Side-chain swaps in a minibinder against ribosomal protein uL10

The surface covered by the binder ran from a patch of strands and loops, bearing acidic and aromatic side chains, onto helices rich in leucine and isoleucine. It belonged to large ribosomal subunit protein uL10 from the Patescibacteria group, possibly a single domain of it. All structures and binding effects described here came from computation, not from experiment.

Target sequence: MAITKEKKQAIVKELKEKFDKQKSIVFIDYAGTSVQNLTTLRKNLRETGNELKIAKKTLISRVFKDVDVSGLEGQVGVVFGYEDETSSSKNVYEFTKTHKSIKILGGLLEGNFFEASDVIKLAKLPSKDELLGQLVGILNAPISNFAYVLSGPTSQFVQVLNQIKSKK

Starting binder sequence: DHMSNELKLLYYMIRIQVKTRLKLAVEMSGGPNTPMVKEAKRKLHAIVEGFLNQFKDDSESVREFKRRMRKFMRENLS

Computed backbone of the complex, before any changes:
């Protein structure tokens, strides 16, 4: 605890400024991740309109009042997504496929906290480029695409999705 | 006063998918005011509205979910 009160206040101010600009947030555990791999992650994120910020949990919790940051395990980093709702989760998820030391802890969209499993579901939603590569036109997209992305829904949602398939 | 966590996730998953498919239609047709985009909006609106009408539950959580989803559709699919 060598950080002065003034430096702690500056870190909190910086986090608040980034929080006010973001469109999505992903919390990660980076414990055991090398400096080289963290540098690679930072570069990948920066290239896609995202930013990784590492700070002590106590400072993070001052900014993220809707999240129980103390309940997050490991060494916590905050990924800010500035471009859209899914770029942060998609880039982090893709990175975790080749770097086991990075784990998704959860995420935040418009003040709503999502567990890691739900963040991964959001990351798996097809991008524009993925839809184009699958030769799927918007006019040919069946309602079952919602069912595809809703892994683990309650029985009421599964039953409703099965019943509401659009005929046209 | 607020949606369940499951409905919150569902709201964002649907919203994101609709926005992504609209963006694709805009790019494929060369603009936001083309017949392709108009048809995509009509079809997506019908699909989502049909889905909402299947909810028989009258809980505050479901009413709020429907309200937010219909607001989104009015702003993006009309």
């Amino acid at each position: 605890m060598a950080i002065t009160k003034e430096k702690k206040q500056a870190i909190v101010k910086e986090l608040k400024e980034k929080f006010d600009k973001q469109k999505s947030i992903v919390f990660i555990d980076y414990a055991g991740t090398s400096v080289q791999n963290l540098t690679t992650l930072r570069k990948n994120l920066r290239e896609t309109g995202n930013e990784l910020k590492i700070a002590k949990k106590t400072l993070i919790s001052r900014v993220f009042k809707d999240v129980d940051v103390s309940g997050l395990e490991g060494q916590v980093g905050v990924v800010f997504g500035y471009e859209d709702e899914t770029s942060s989760s998609k880039n982090v998820y893709e990175f975790t496929k080749t770097h086991k030391s990075i784990k998704i802890l959860g995420g935040l969209l418009e003040g709503n906290f999502f567990e890691a499993s739900d963040v991964i579901k959001l990351a798996k939603l097809p991008s524009k480029d993925e839809l184009l590569g699958q030769l799927v036109g918007i006019l040919n997209a069946p309602i079952s695409n919602f069912a595809y992305v809703l892994s683990g829904p309650t029985s009421q949602f599964v039953q409703v999705l099965n019943q509401i398939k659009s005929k046209k | 006063d607020h949606m369940s966590n499951e409905l919150k996730l569902l709201y964002y998953m649907i919203r994101i998918q609709v926005k992504t498919r609209l963006k694709l239609a805009v790019e494929m047709s060369g603009g936001p005011n083309t017949p392709m985009v108009k048809e995509a909006k009509r079809k997506l609106h019908a699909i989502v509205e049909g889905f909402l009408n299947q909810f028989k539950d009258d809980s505050e959580s479901v009413r709020e979910f429907k309200r937010r989803m219909r607001k989104f559709m009015r702003e993006n699919l009309s």

The 78-residue binder laid its first helix along this surface, from the target's Phe114 to Leu132, while its second helix met the region around the target's Ile138. Below, residues numbered 85 or higher are the target's, and lower numbers are the binder's. Each round introduced swaps into the best design so far, called the reference.

Round 1 made L10R/K19R in the first helix, and predicted binding improved. Leu10 had rested against the target's Phe157, whereas Arg10 found no steady partner, and Arg19 preserved the salt bridge from Lys19 to Glu85. The binder shifted, bringing Gln17 against Pro126 and Arg21 against Phe146. The swapped residues' own contacts did not explain the gain. Both swaps entered the reference.

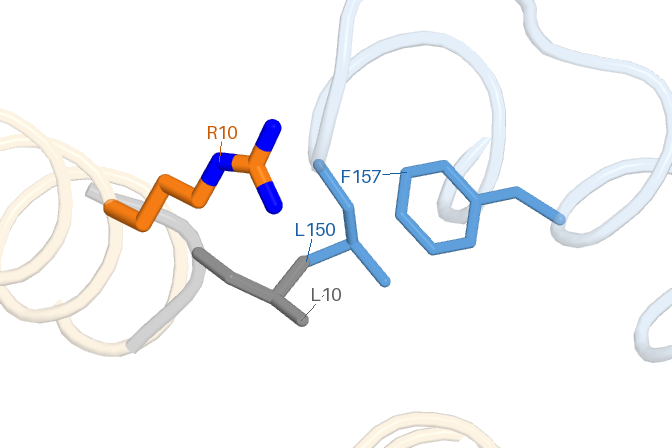
L10R near Leu150 and Phe157, with the old side chain gray, the new one orange and the target's residues blue. Each close-up shows one of several predicted models, with close polar atoms joined by dashes; some don't hold up in repeat predictions, and the text doesn't count them.

With R10V/M13Y in round 2, computed binding fell sharply. Arg10 had lacked a steady contact, but Met13 had packed against the target's Leu125 and Val149. The variant could not be placed reliably, so its contacts were unknown. A rigid tyrosine ring may have fitted poorly where flexible methionine had lain.

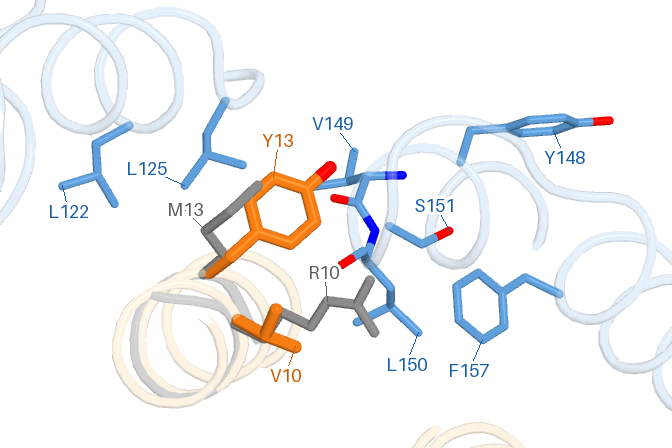
R10V/M13Y laid onto the earlier pose, near the target's Leu122, Leu125, Val149 and Phe157.

Round 3 tried R10I/I16R, which greatly reduced predicted binding. Ile16 had nestled against the target's Glu85, Thr86 and Leu125, and no dependable pose emerged without it. Although arginine can pair with glutamate, this site may have needed a compact nonpolar group. The swap at position 10 could also have contributed.

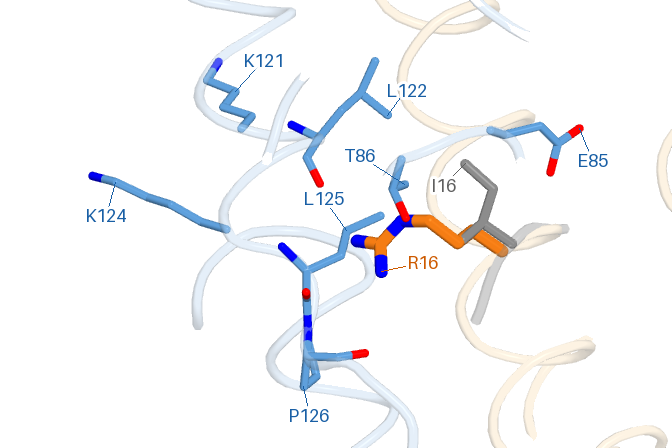
I16R laid onto the earlier pose, near the target's Glu85, Thr86 and Leu125.

Computed binding went down with L9T/I47V in round 4. Leu9 had touched the target's Phe114, Asp118 and Leu122. The shorter Thr9 hydrogen-bonded to Asp118 but no longer reached Leu122, and Lys8 and Thr20 lost packing too. In the second helix, Val47 touched Phe146 as Ile47 had. The new hydrogen bond apparently did not make up for the lost packing.

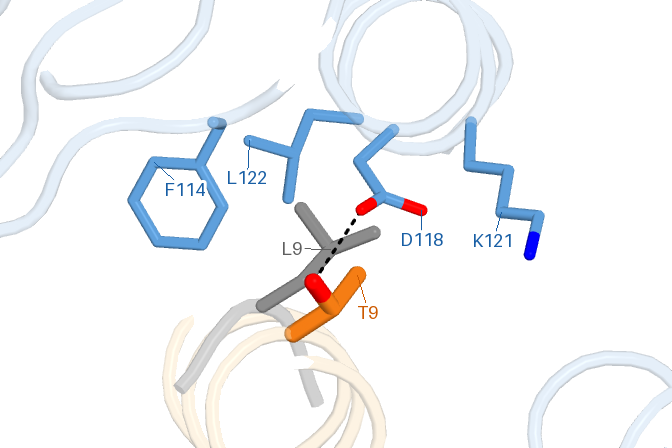
L9T beside the target's Phe114, Asp118, Lys121 and Leu122.

In round 5, K8M/Q54Y brought a large reduction in predicted binding. Met8 lay against the target's Asn112 and Phe114, just like Lys8. Tyr54, in the second helix, settled onto Phe157, which Gln54 had only grazed, and Ile14 and Ile47 gained packing. These added contacts left the drop unexplained.

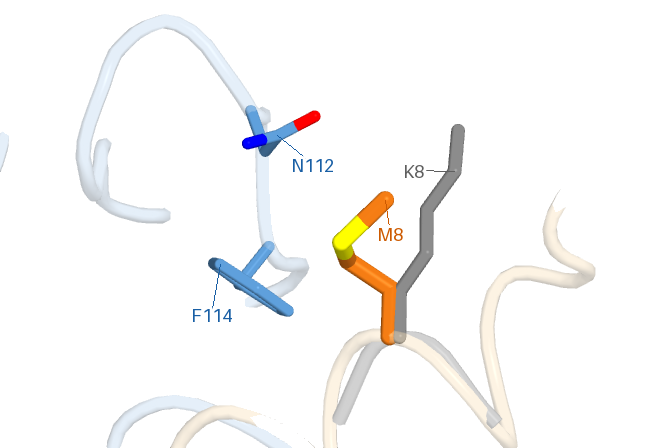
K8M beside the target's Asn112 and Phe114.

Round 6 introduced Y12I/M13I, and computed binding went down. Ile12 retained the packing of Tyr12 against the target's Leu109, Glu110 and Phe114, but had no hydroxyl to hydrogen-bond with Glu110 and Asn112. Ile13 kept Leu125 and lost Val149. Despite some new contacts farther along the helix, the salt bridge from Arg15 to Glu85 also disappeared. The shorter, branched side chains seemed to serve this patch less well.

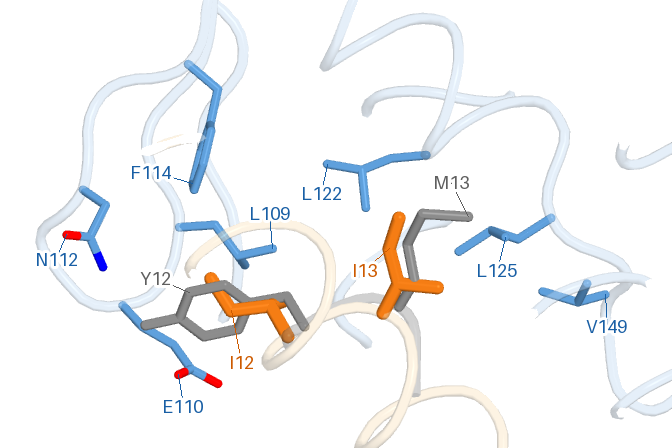
Y12I/M13I among the target's Leu109, Glu110, Asn112, Phe114, Leu125 and Val149.

Predicted binding was severely reduced by L9N/K23L in round 7. Lys23 had only brushed the target's Lys128, while Leu9 had been seated against Phe114 and Leu122. The variant's position was too uncertain to assign contacts. As in round 4, a polar residue had replaced Leu9, making that swap the likelier cause.

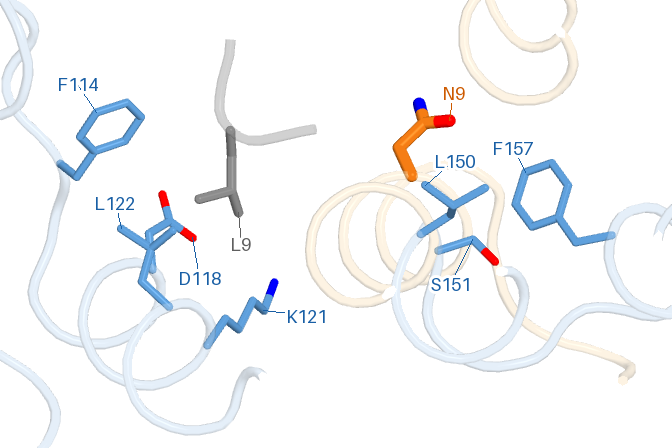
L9N laid onto the earlier pose, near the target's Phe114, Asp118 and Leu122.

Round 8 combined M13Y/I16M, and computed binding dropped steeply. Met13 and Ile16 had shared the target's Leu125, and replacing both left no trustworthy pose. Tyr13 had now accompanied this result with different partners, strengthening the suspicion that its ring fitted badly, though Met16 was not cleared.

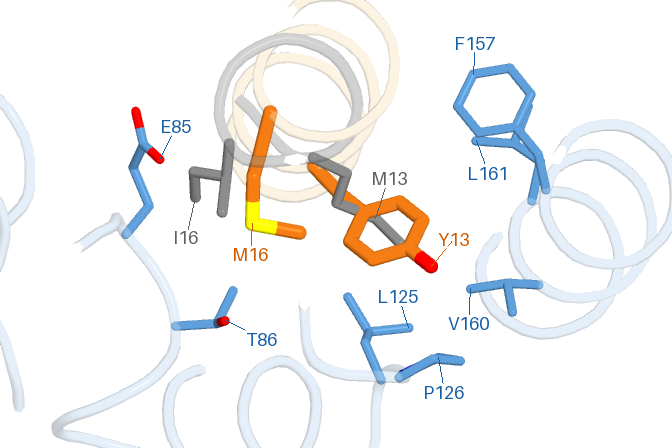
M13Y/I16M with the target's Glu85, Thr86, Leu125 and Phe157.

The swaps Y12F/M13Q reduced predicted binding in round 9. Phe12 kept an aromatic ring on the target's Leu109 and Phe114 but lost the hydrogen bonds to Glu110 and Asn112. Gln13 touched Leu125 without reaching Val149. As the binder shifted, it gained contacts elsewhere but Gln17 left Pro126. Together with round 6, this suggested that the tyrosine hydroxyl mattered, although position 13 had changed both times.

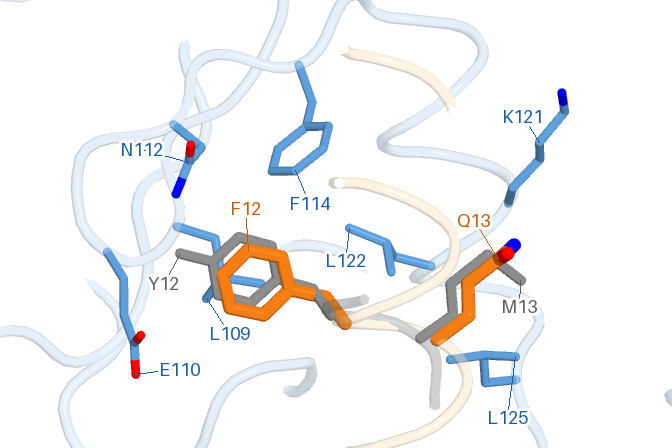
Y12F/M13Q near the target's Glu110, Asn112, Phe114 and Leu125.

In round 10, R15Q/L24E sent computed binding far down. Arg15 had formed salt bridges with the target's Glu85 and Glu110, and Leu24 had packed against Lys128, Leu131, Leu132 and Pro142. No reliable pose was found. Removing a complementary charge and placing a carboxylate among leucines were both plausible causes.

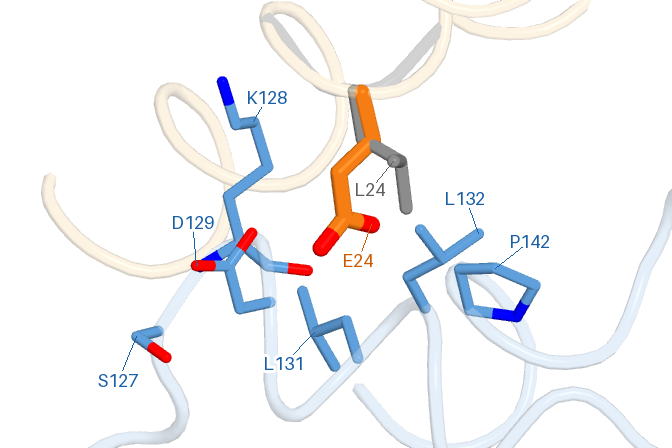
L24E laid onto the earlier pose, near the target's Lys128, Leu131, Leu132 and Pro142.

Round 11 tested R21M/I47Y, and computed binding went up. Arg21 had touched the target's Leu131 and Phe146 and hydrogen-bonded to the backbone of Pro142. In a shifted pose, Met21 lay against Leu131, Gln134, Leu135 and Ile138, while Tyr47 met Ile138 and Phe157 instead of Phe146. Gln17 lost its contacts with Pro126 and Phe146 but joined Thr20 on Leu131. An uncharged, flexible chain probably suited this greasy helix face better than arginine, though the swaps were not separated. This variant became the reference.

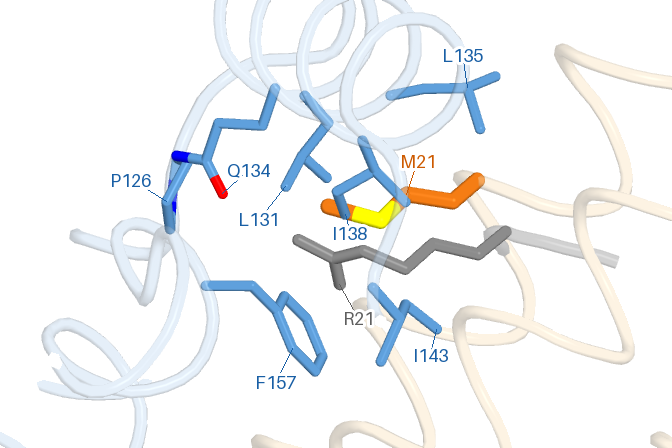
R21M against the target's Leu131, Gln134, Leu135 and Ile138.

Predicted binding was reduced when round 12 put A40E/F51W into the second helix. Ala40 had lightly touched the target's Leu135 and Leu139, and Glu40 held no steady contact. Trp51 reached Leu161, where Phe51 had lacked a stable partner. However, the binder moved, and Gln17 and Thr20 left Leu131. The contacts gained may have been worth less than those surrendered.

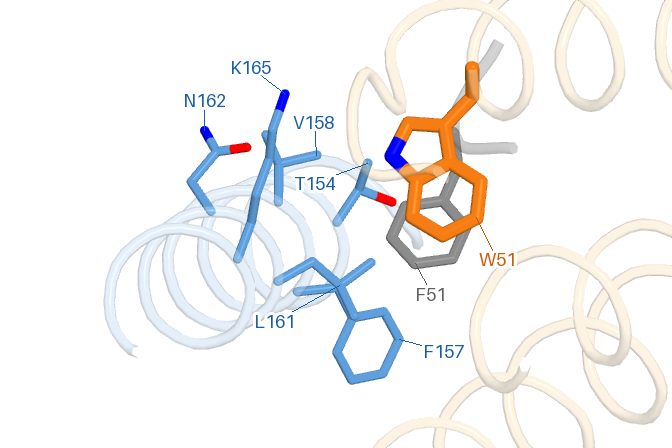
F51W near the target's Phe157, Val158 and Leu161.

Round 13 made R10I/Q17W, with a large fall in computed binding. Ile10 gained a contact with the target's Val160. Trp17 exchanged the packing of Gln17 on Leu125 and Leu131 for Ile138, Val149 and Phe157, and hydrogen-bonded to Gln134. Meanwhile Tyr12 lost its bond to Glu110, Arg15 its bridge to Glu85, and Met21 its contact with Ile138. The bulky indole may have been accommodated at the expense of other contacts.

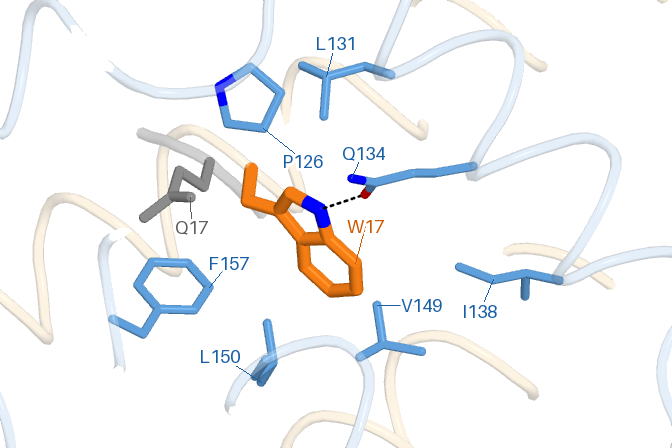
Q17W among the target's Leu131, Gln134, Ile138, Val149 and Phe157.

After E6Q/F55W in round 14, predicted binding was essentially unchanged. Glu6 had no steady partner, and Gln6 merely skimmed the target's Asp118 and Lys121. Loop position 55 made no lasting contact with either ring. The pose shifted and Lys43 lost its hold on Ala141 and Ile143, at no evident net cost. The reference was retained.

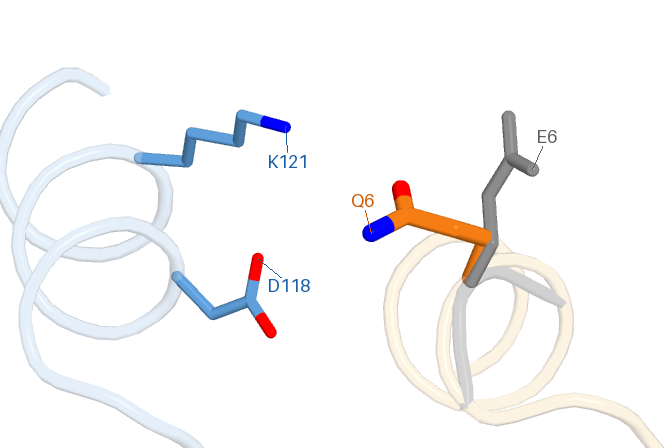
E6Q near the target's Asp118 and Lys121, with the old binder laid onto the new pose.

Round 15 paired N5Q/Y47I and improved predicted binding. Asn5 had scarcely reached the target's Phe113 and Phe114, whereas Gln5, longer by a methylene group, hydrogen-bonded to the backbone of Phe113. Restoring Ile47 kept the contact with Ile138 and gave up Phe157, and the pose shifted again. The new bond may have helped, and Tyr47 was evidently not essential. Both swaps were carried forward.

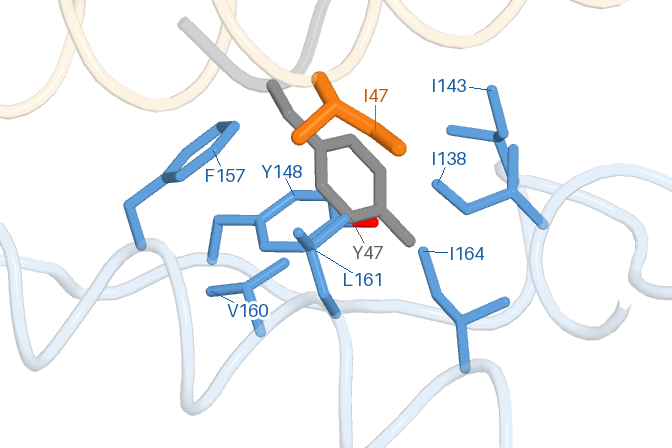
Y47I near the target's Ile138, Ile143 and Phe157.

Computed binding went down markedly with Q17F/L24F in round 16. Phe17 kept the target's Leu131 but traded Leu125 for Phe157, and Phe24 touched the same Lys128, Leu131 and Leu132 as leucine had. Arg19 gained a bridge to Glu110, but the hydrogen bonds from Tyr12 to Glu110 and from Lys43 to the Ala141 backbone were lost. As in round 13, a ring at position 17 coincided with disruption farther away.

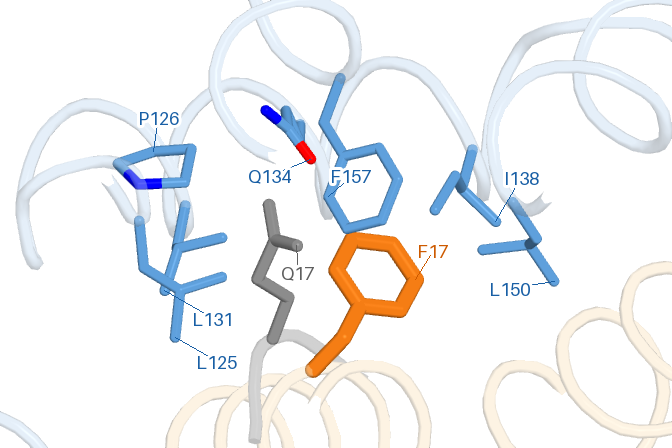
Q17F near the target's Leu125, Leu131 and Phe157.

In round 17, R15H/M21W reduced predicted binding. Shorter and mostly neutral, His15 lost the salt bridge from Arg15 to the target's Glu110. Trp21 retained the packing of Met21, added Gln134 and hydrogen-bonded to the backbone of Leu131. Tyr12 again lost its bond to Glu110, and Gln17 left Leu131. These losses appeared to outweigh whatever tryptophan offered.

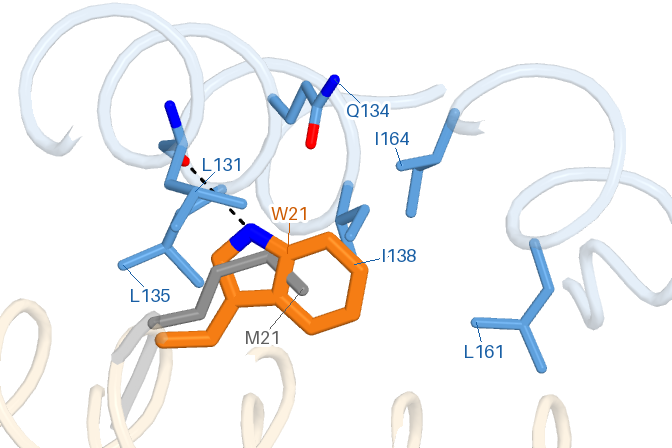
M21W against the target's Leu131, Gln134, Leu135 and Ile138.

Round 18 brought L9D/Y12E, and computed binding plunged. Leu9 and Tyr12 had together covered the target's Leu109, Phe114 and Leu122, but Asp9 only grazed Lys121, and Glu12 only Asp118. Gln5 lost its backbone bond and Ile16 left Thr86. The carboxylates were probably both poor cover for nonpolar surface and repelled by Glu110 and Asp118.

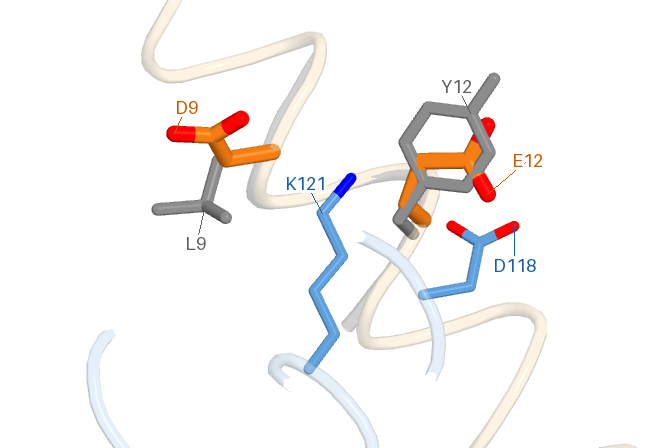
L9D/Y12E near the target's Asp118 and Lys121, with the old binder laid onto the new pose.

The best design was therefore the reference from round 15, which differed from the start by N5Q/L10R/K19R/R21M. Its predicted binding was greatly improved, and its interface was modelled with confidence. In that model, Arg10 also packed against the target's Pro153 and hydrogen-bonded to the backbone of Gly152.

Final binder sequence: DHMSQELKLRYYMIRIQVRTMLKLAVEMSGGPNTPMVKEAKRKLHAIVEGFLNQFKDDSESVREFKRRMRKFMRENLS

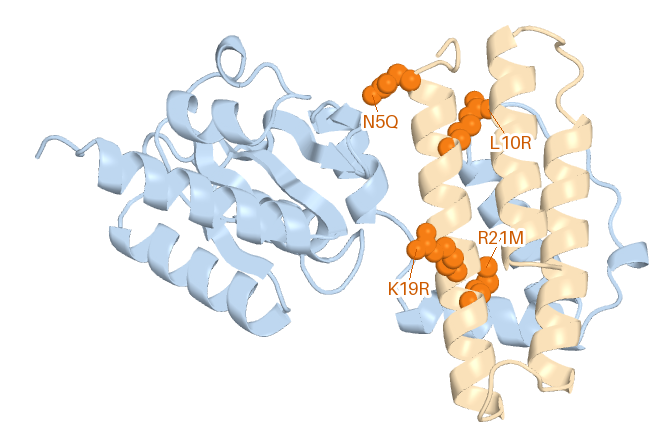
The final complex, with the target pale blue, the binder pale orange and the side chains that differ from the start as orange spheres.

Since swaps always came in pairs, preferences at single positions remained inferences. The predictions favored a first helix with leucine at 9 against the target's Phe114 and Leu122, and tyrosine at 12, supplying both a ring for packing and a hydroxyl for Glu110 and Asn112. They favored Met13 and Ile16 around Leu125, and the nonpolar Met21 and Leu24 along the helix bearing Leu131, Leu132 and Leu135. Around this core, they favored arginines at 15 and 19 facing Glu110 and Glu85, arginine at 10, and glutamine at 5 within reach of the Phe113 backbone. In the second helix, Ile47 covered Ile138 while Lys43 bonded to the neighboring backbone.

The predictions disfavored designs with polar residues at 9, acids at 12 or 24, loss of the charge at 15, arginine at 16, or aromatic rings at 13 or 17. Extra contacts from a larger side chain were generally no advantage when the established packing and the bonds to the target's acidic patch were lost in exchange.